Mutations in a nanobody designed against a molybdopterin synthase sulfur carrier subunit

The starting design is a 115-residue nanobody that lies across the strands and loops of a bacterial molybdopterin synthase sulfur carrier subunit. All structures and changes in binding described here are predictions, not measurements. Residues are numbered sequentially along each chain.

Target: MIVEVRYFAVLRERAGLAAESVETAVGTAAELYDELAARHAFDLPRTLLRVAVNEEFADWSHRLSPGDRIVFIPPVAGG

Starting nanobody: QVQLQESGGGLVQAGGSLRLSCAVSGIAVDELVTYWYRQAPGKQRELVAIIFDDDIALYADSAKGRFTISRDNTKNTVYLQMDNLKPEDTAVYYCNALDITVHYWGQGTQVTVSS

Folding the sequences together gives this model.
């Protein structure tokens, strides 16, 4: 399936691009992040991030649908 | 040096509106991810809204449908329009801006909603 991923902040810097269409066989947002982290050498674990799908916050267990718009949201330091 | 200054808080009756401003200096706001947080007495700080550098916005459930985050690049300012305010919206509101890995915080502005 193909999903649309957008990158911000440190993730955009590491990926070298602001957005990409990703063809993937994985089923969840968590698996998608792990795949992209390996591809782009992201060094942020999922526990430090939040995920949004189609402009709404989602759980990492969110099941992907074709055409989903995925954003990984960097952490806010110091709480 | 980067600085964030919130303004626009105050006392308002339930059902009223306020517009908060987060004026940014030292860096262009269109390069930042900007957050609004709030913290009520005795509670943990909670996320209210995010605006990304391409103007896509996200809202916490407590804010959805009532609050609108926006950015004015000519004034280097991010806004939070708060409508239909409720007493549970009473809190100190903070803006936070993320530049790559560095977070900048404002000092906060008090919003008090009377019943």
């Amino acid at each position: 399936m193909i999903v649309e991923v957008r990158y911000f902040a440190v993730l955009r810097e590491r990926a070298g691009l602001a957005a990409e269409s990703v063809e993937t066989a994985v089923g969840t947002a968590a698996e998608l992040y792990d795949e992209l982290a390996a591809r782009h050498a992201f060094d942020l674990p999922r526990t430090l991030l939040r995920v949004a799908v189609n402009e709404e916050f989602a759980d990492w267990s969110h099941r992907l649908s074709p055409g989903d718009r995925i954003v990984f949201i960097p952490p806010v330091a110091g709480g | 040096q980067v600085q964030l200054q919130e303004s626009g808080g105050g006392l308002v009756q339930a059902g009223g509106s306020l517009r908060l401003s987060c004026a940014v200096s030292g860096i262009a706001v269109d390069e930042l991810v900007t957050y609004w947080y709030r913290q009520a007495p005795g509670k943990q700080r909670e996320l209210v809204a995010i605006i990304f550098d391409d103007d896509i916005a996200l809202y916490a459930d407590s804010a959805k449908g009532r609050f609108t985050i926006s950015r004015d690049n000519t004034k280097n300012t991010v806004y939070l329009q708060m409508d239909n305010l409720k007493p549970e919206d009473t809190a100190v509101y903070y803006c936070n801006a993320l530049d790559i890995t560095v977070h900048y915080w404002g000092q906060g502005t008090q919003v008090t909603v009377s019943s």

Binder CDR2 covers a hydrophobic patch formed by target F8, F57, V71 and I73, with salt bridges to target R6 and R12 alongside. CDR3 meets the helix at target V10 and, with CDR1 and the framework, the target's C-terminal tail, which runs from P74. Each trial mutates the binder and is compared with the baseline, the best design up to that point.

Trial 1. Y59M is predicted to be neutral. Tyrosine and methionine at this CDR2 position both only graze target F57, so the aromatic ring seems to contribute little. The baseline stays.

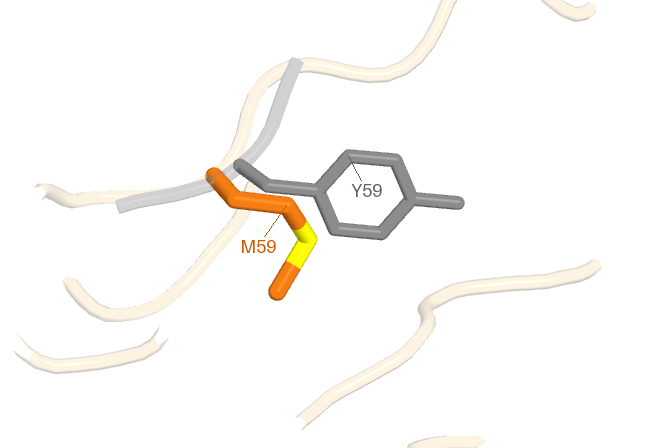
Y59M, with no target residue near enough to draw; close-ups show old side chains in gray, new ones in orange and target residues in blue. Throughout, dashed lines are the polar contacts of just the one model drawn; some don't hold up in repeat predictions, and the text doesn't count them.

Trial 2. I50V, F52Y, L58V and L98Y together are predicted to be neutral. The binder adopts a different pose. Y52 hydrogen-bonds to the backbone of target L48 and I73, both new valines meet target P75, and Y98 takes over target F8 and I73 from F52. This alternative arrangement is not kept.

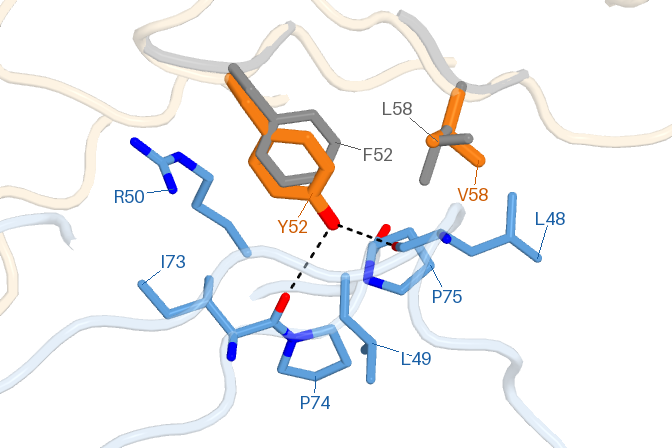
F52Y and L58V near target L48, R50, I73 and P75, with the old binder laid onto the new pose.

Trial 3. F52W is predicted to impair binding and is discarded. In CDR2, F52 nestles against target F8, V71 and I73, whereas the tryptophan variant cannot be placed reliably. The larger ring may not fit this hydrophobic site.

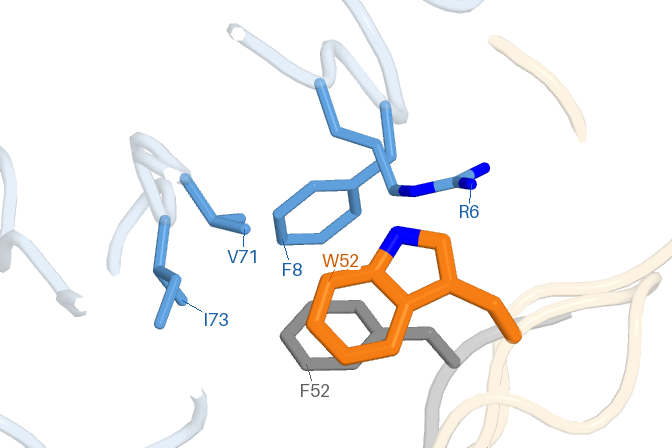
F52W beside target R6, F8, V71 and I73.

Trial 4. Y35H, D54N and L98F are expected to hurt and are dropped. In the baseline, Y35 hydrogen-bonds to the backbone of target P74, D54 pairs with target R6, and L98 touches target A9 and P74. Losing the acid's charge is one possible cause, but the variant's pose is uncertain and the mutations cannot be separated.

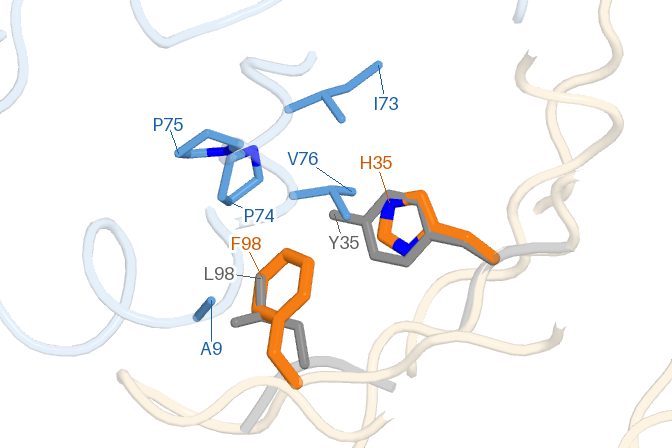
L98F and Y35H near target A9 and I73 to V76, with the variant laid onto the earlier pose.

Trial 5. With F52Y alone, the design is predicted to bind worse, so phenylalanine stays. No dependable pose emerges. The added hydroxyl may be hard to accommodate among target F8, V71 and I73, consistent with this tyrosine appearing in trial 2 only in a different pose.

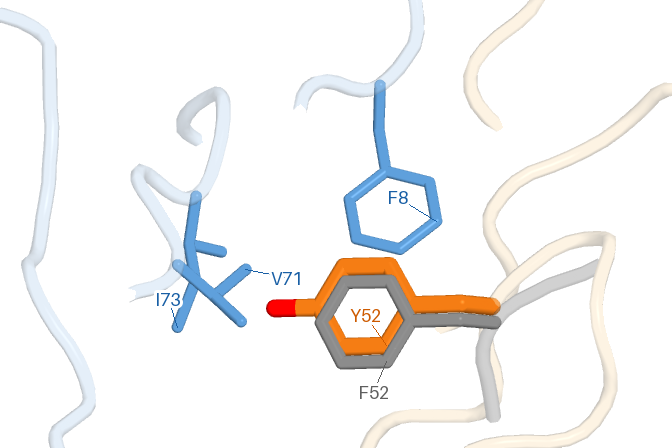
F52Y beside target F8, V71 and I73.

Trial 6. V33I, D54E and Y59S are predicted to leave binding about unchanged and are not retained. In CDR1, I33 adds target P74 to its contact with target F8, while the longer E54 forms salt bridges with both target R6 and R12. S59 remains marginal. These gains may be offset elsewhere: binder I50 leaves target F57 and I73, and binder I100 loses its backbone hydrogen bond to target V10.

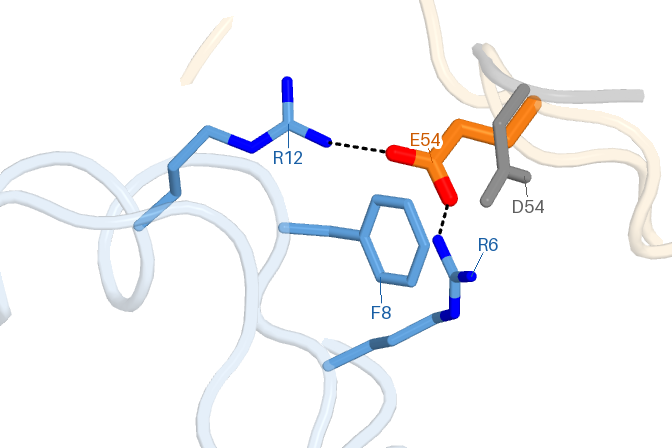
D54E with target R6, F8 and R12.

Trial 7. Y35R with D54H is predicted to be deleterious, and the baseline stands. The pair puts a long cation where tyrosine met target P74 and removes the acid facing target R6. Either could be responsible, and the pose is too uncertain to tell.

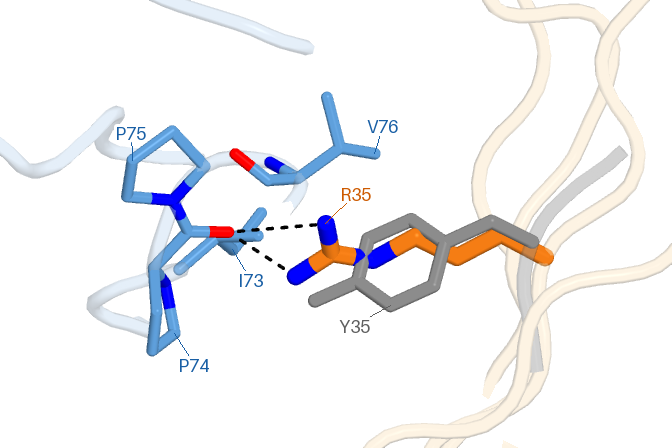
Y35R beside target I73, P74, P75 and V76.

Trial 8. F52Y, I100Y, T101N and H103F are predicted to impair binding severely and are rejected. Besides repeating the mutation of trial 5, they alter the CDR3 contacts with target V10 and E13 and remove the histidine that bonds to the backbone of target P75. No reliable complex is obtained.

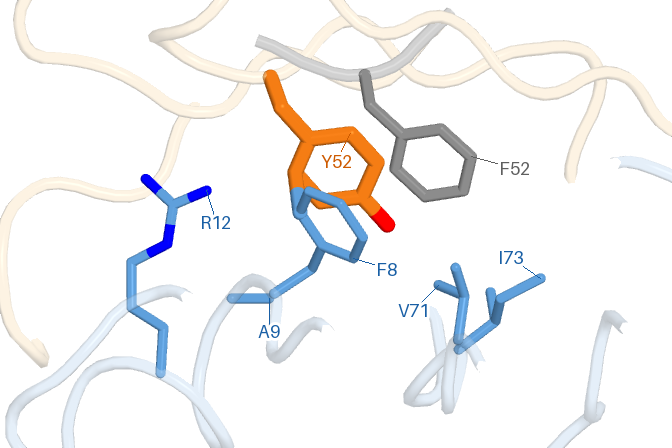
F52Y amid target F8, A9, R12, V71 and I73.

Trial 9. V33M, I56L and Y59M are predicted to improve binding, and all enter the baseline. M33 spans target F8 and P74, where valine reached only F8. In CDR2, L56 rests against target E55, which isoleucine merely brushed. Since Y59M was neutral alone, closer packing at 33 or 56 is the likelier explanation.

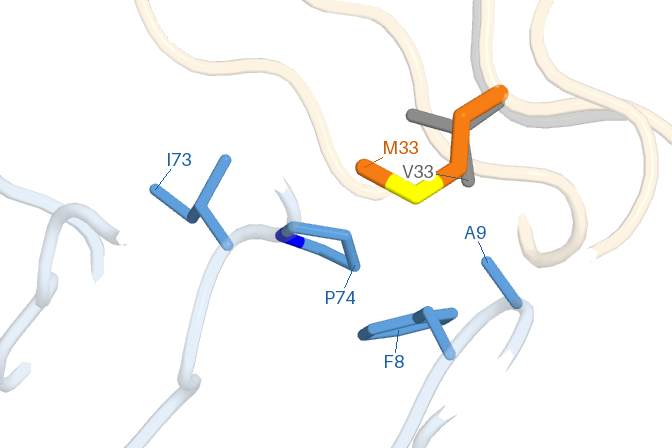
V33M with target F8, A9, I73 and P74.

Trial 10. Y35I and V102T are expected to help and are carried forward. I35 gives up the hydrogen bond to target P74 but still touches target V76. Binder Y37 trades its contact with target V76 for a hydrogen bond to the backbone of target A77, and M33 leaves target F8. Position 102 makes no lasting contact before or after. A smaller residue at 35 may let the tail settle differently, although neither mutation is tested alone.

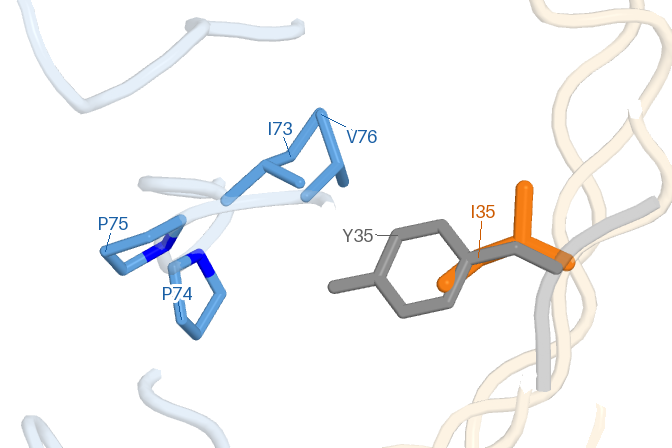
Y35I beside target I73, P74, P75 and V76.

Trial 11. D53E is predicted to be beneficial and joins the baseline. This CDR2 acid keeps its contact with target F8 and its salt bridge to target R12, while gaining packing against R12 and a hydrogen bond to the backbone of target A9. The extra methylene probably supplies the necessary reach.

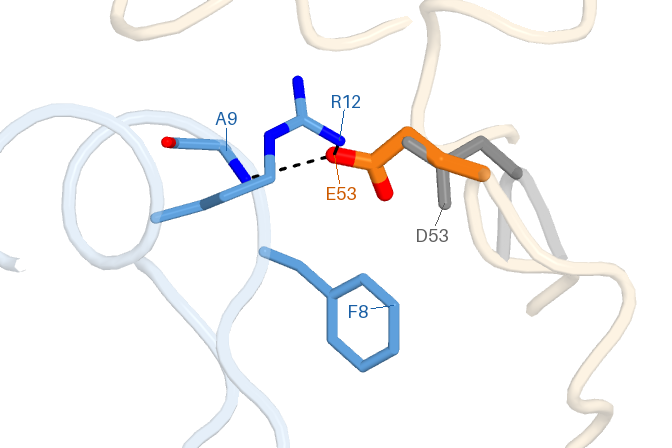
D53E with target F8, A9 and R12.

Trial 12. F52L, A57V, I100L and H103L are expected to hurt greatly and are not kept. L52 retains target F8 but loses V71 and I73. L100 keeps the backbone bond to target V10, yet its packing shifts from V10 and E13 to A9. L103 cannot hydrogen-bond to target P75 and only skims the tail, while V57 stays peripheral. Several anchors appear to loosen at once.

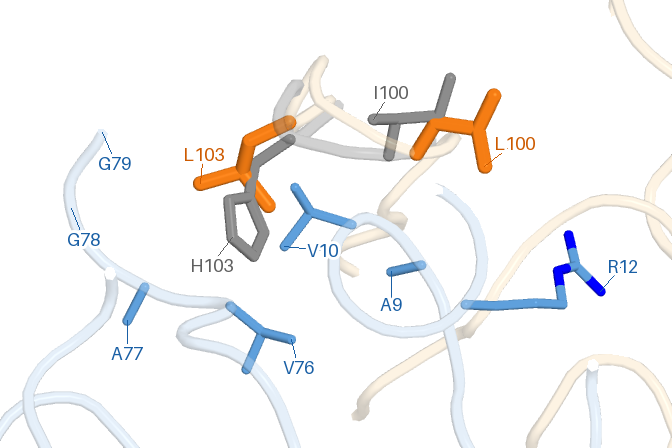
I100L and H103L near target A9, V10, R12 and V76 to G79.

Trial 13. With L58A and I100M, the design is predicted to bind far worse, so the baseline holds. Binder L58 covers target A52, E55, F57 and I73, a surface that alanine is too short to span. I100M also replaces the branched side chain against the target helix. The variant has no trustworthy pose, leaving each mutation's share unknown.

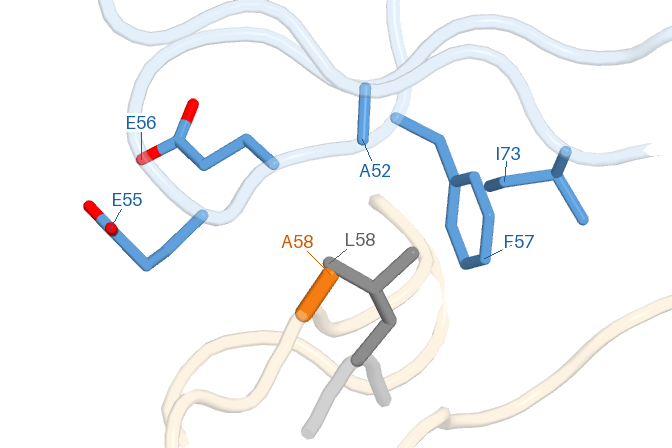
L58A facing target A52, E55, E56, F57 and I73.

Trial 14. H103N is predicted to impair binding, and histidine is retained. Asparagine still touches target V76 but loses target G78 and the hydrogen bond to the backbone of target P75. A new contact between binder M33 and target V76 does not appear to compensate. Polarity alone seems insufficient here without histidine's reach and shape.

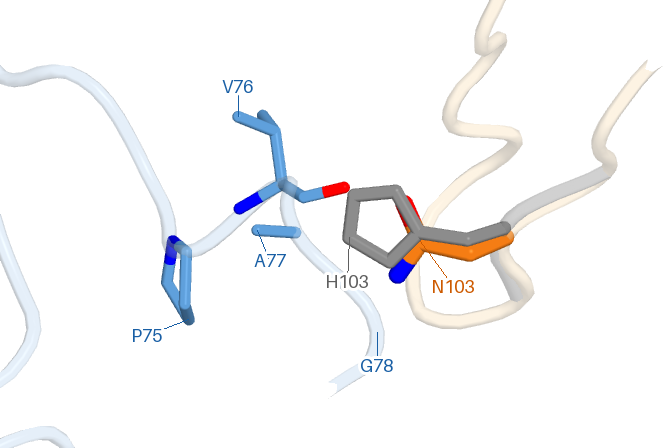
H103N beside target P75, V76, A77 and G78.

Trial 15. I50V, D54R, L58V and I100T are predicted to be strongly deleterious and are discarded. V50 draws back from target F57, V58 loses target I73, and T100 keeps its backbone bond to target V10 without packing against it. R54 replaces the salt bridge to target R6 with a like charge. Thinner hydrophobic packing and repulsion could both contribute.

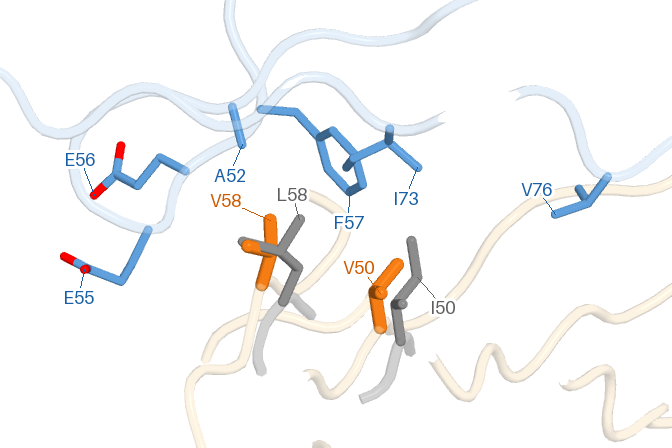
L58V and I50V near target A52, E55, F57, I73 and V76.

Trial 16. V29A, D55G, A57R and D99R are predicted to improve binding and are adopted. Positions 29, 55 and 99 have no persistent target contact before or after, and 57 only grazes target E55. Binder L58 gains target E56, but the contacts explain little. A more positive binder might suit the acidic target E55 and E56, or the loops may settle differently.

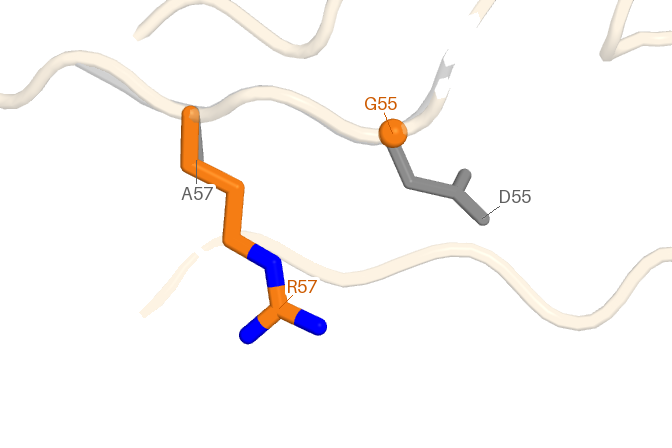
A57R and D55G, with no target residue near enough to draw.

Trial 17. F52M, E53M and T101W are expected to hurt substantially and are rejected. M52 loses target V71, and M53 cannot make glutamate's hydrogen bond to target A9. W101 fails to maintain threonine's contact with target V10, which binder I100 also stops packing against. The grip on both the strands and the helix appears to slacken.

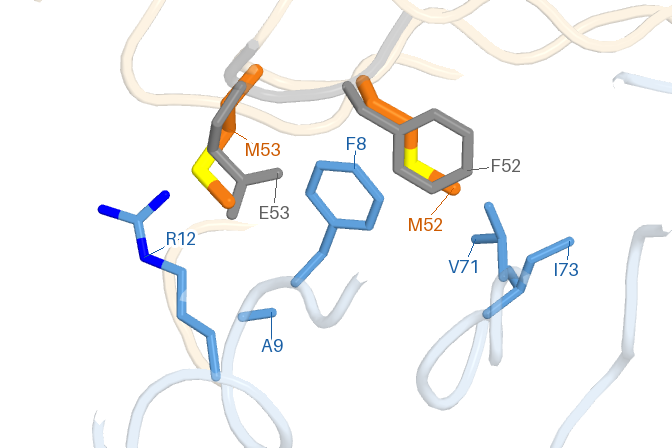
F52M and E53M with target F8, A9, R12, V71 and I73.

The best design is that of trial 16, which accumulates the mutations of trials 9, 10, 11 and 16. It has a confidently modelled interface and is predicted to bind far better than the start.

Final nanobody: QVQLQESGGGLVQAGGSLRLSCAVSGIAADELMTIWYRQAPGKQRELVAIIFEDGLRLMADSAKGRFTISRDNTKNTVYLQMDNLKPEDTAVYYCNALRITTHYWGQGTQVTVSS

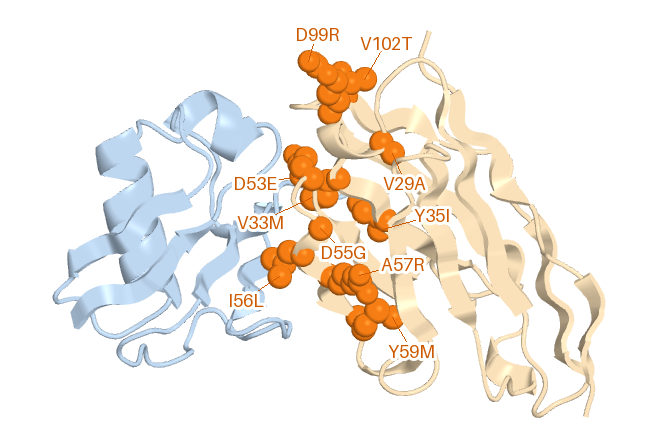
The final complex, with the target pale blue, the binder pale orange and side chains that differ from the start as orange spheres.

The predictions favor a hydrophobic CDR2 center, with binder F52 against target F8, V71 and I73, and I50 and L58 over target F57 and I73. Beside it they favor acids: glutamate at binder 53 to reach the backbone of target A9, and a carboxylate at 54 for target R6. Binder I100 and T101 hold the helix at target V10. Along the tail, binder H103 and Y37 supply hydrogen bonds to the target backbone, while M33 and I35 provide aliphatic packing. Position 59 appears tolerant.

The clearest changes to avoid, each tested alone, are tryptophan or tyrosine at 52 in this pose and asparagine at 103. Shortening 50 or 58, removing the acid at 53 or 54, and replacing I100 or T101 also look unfavorable, although that evidence comes only from combined mutations.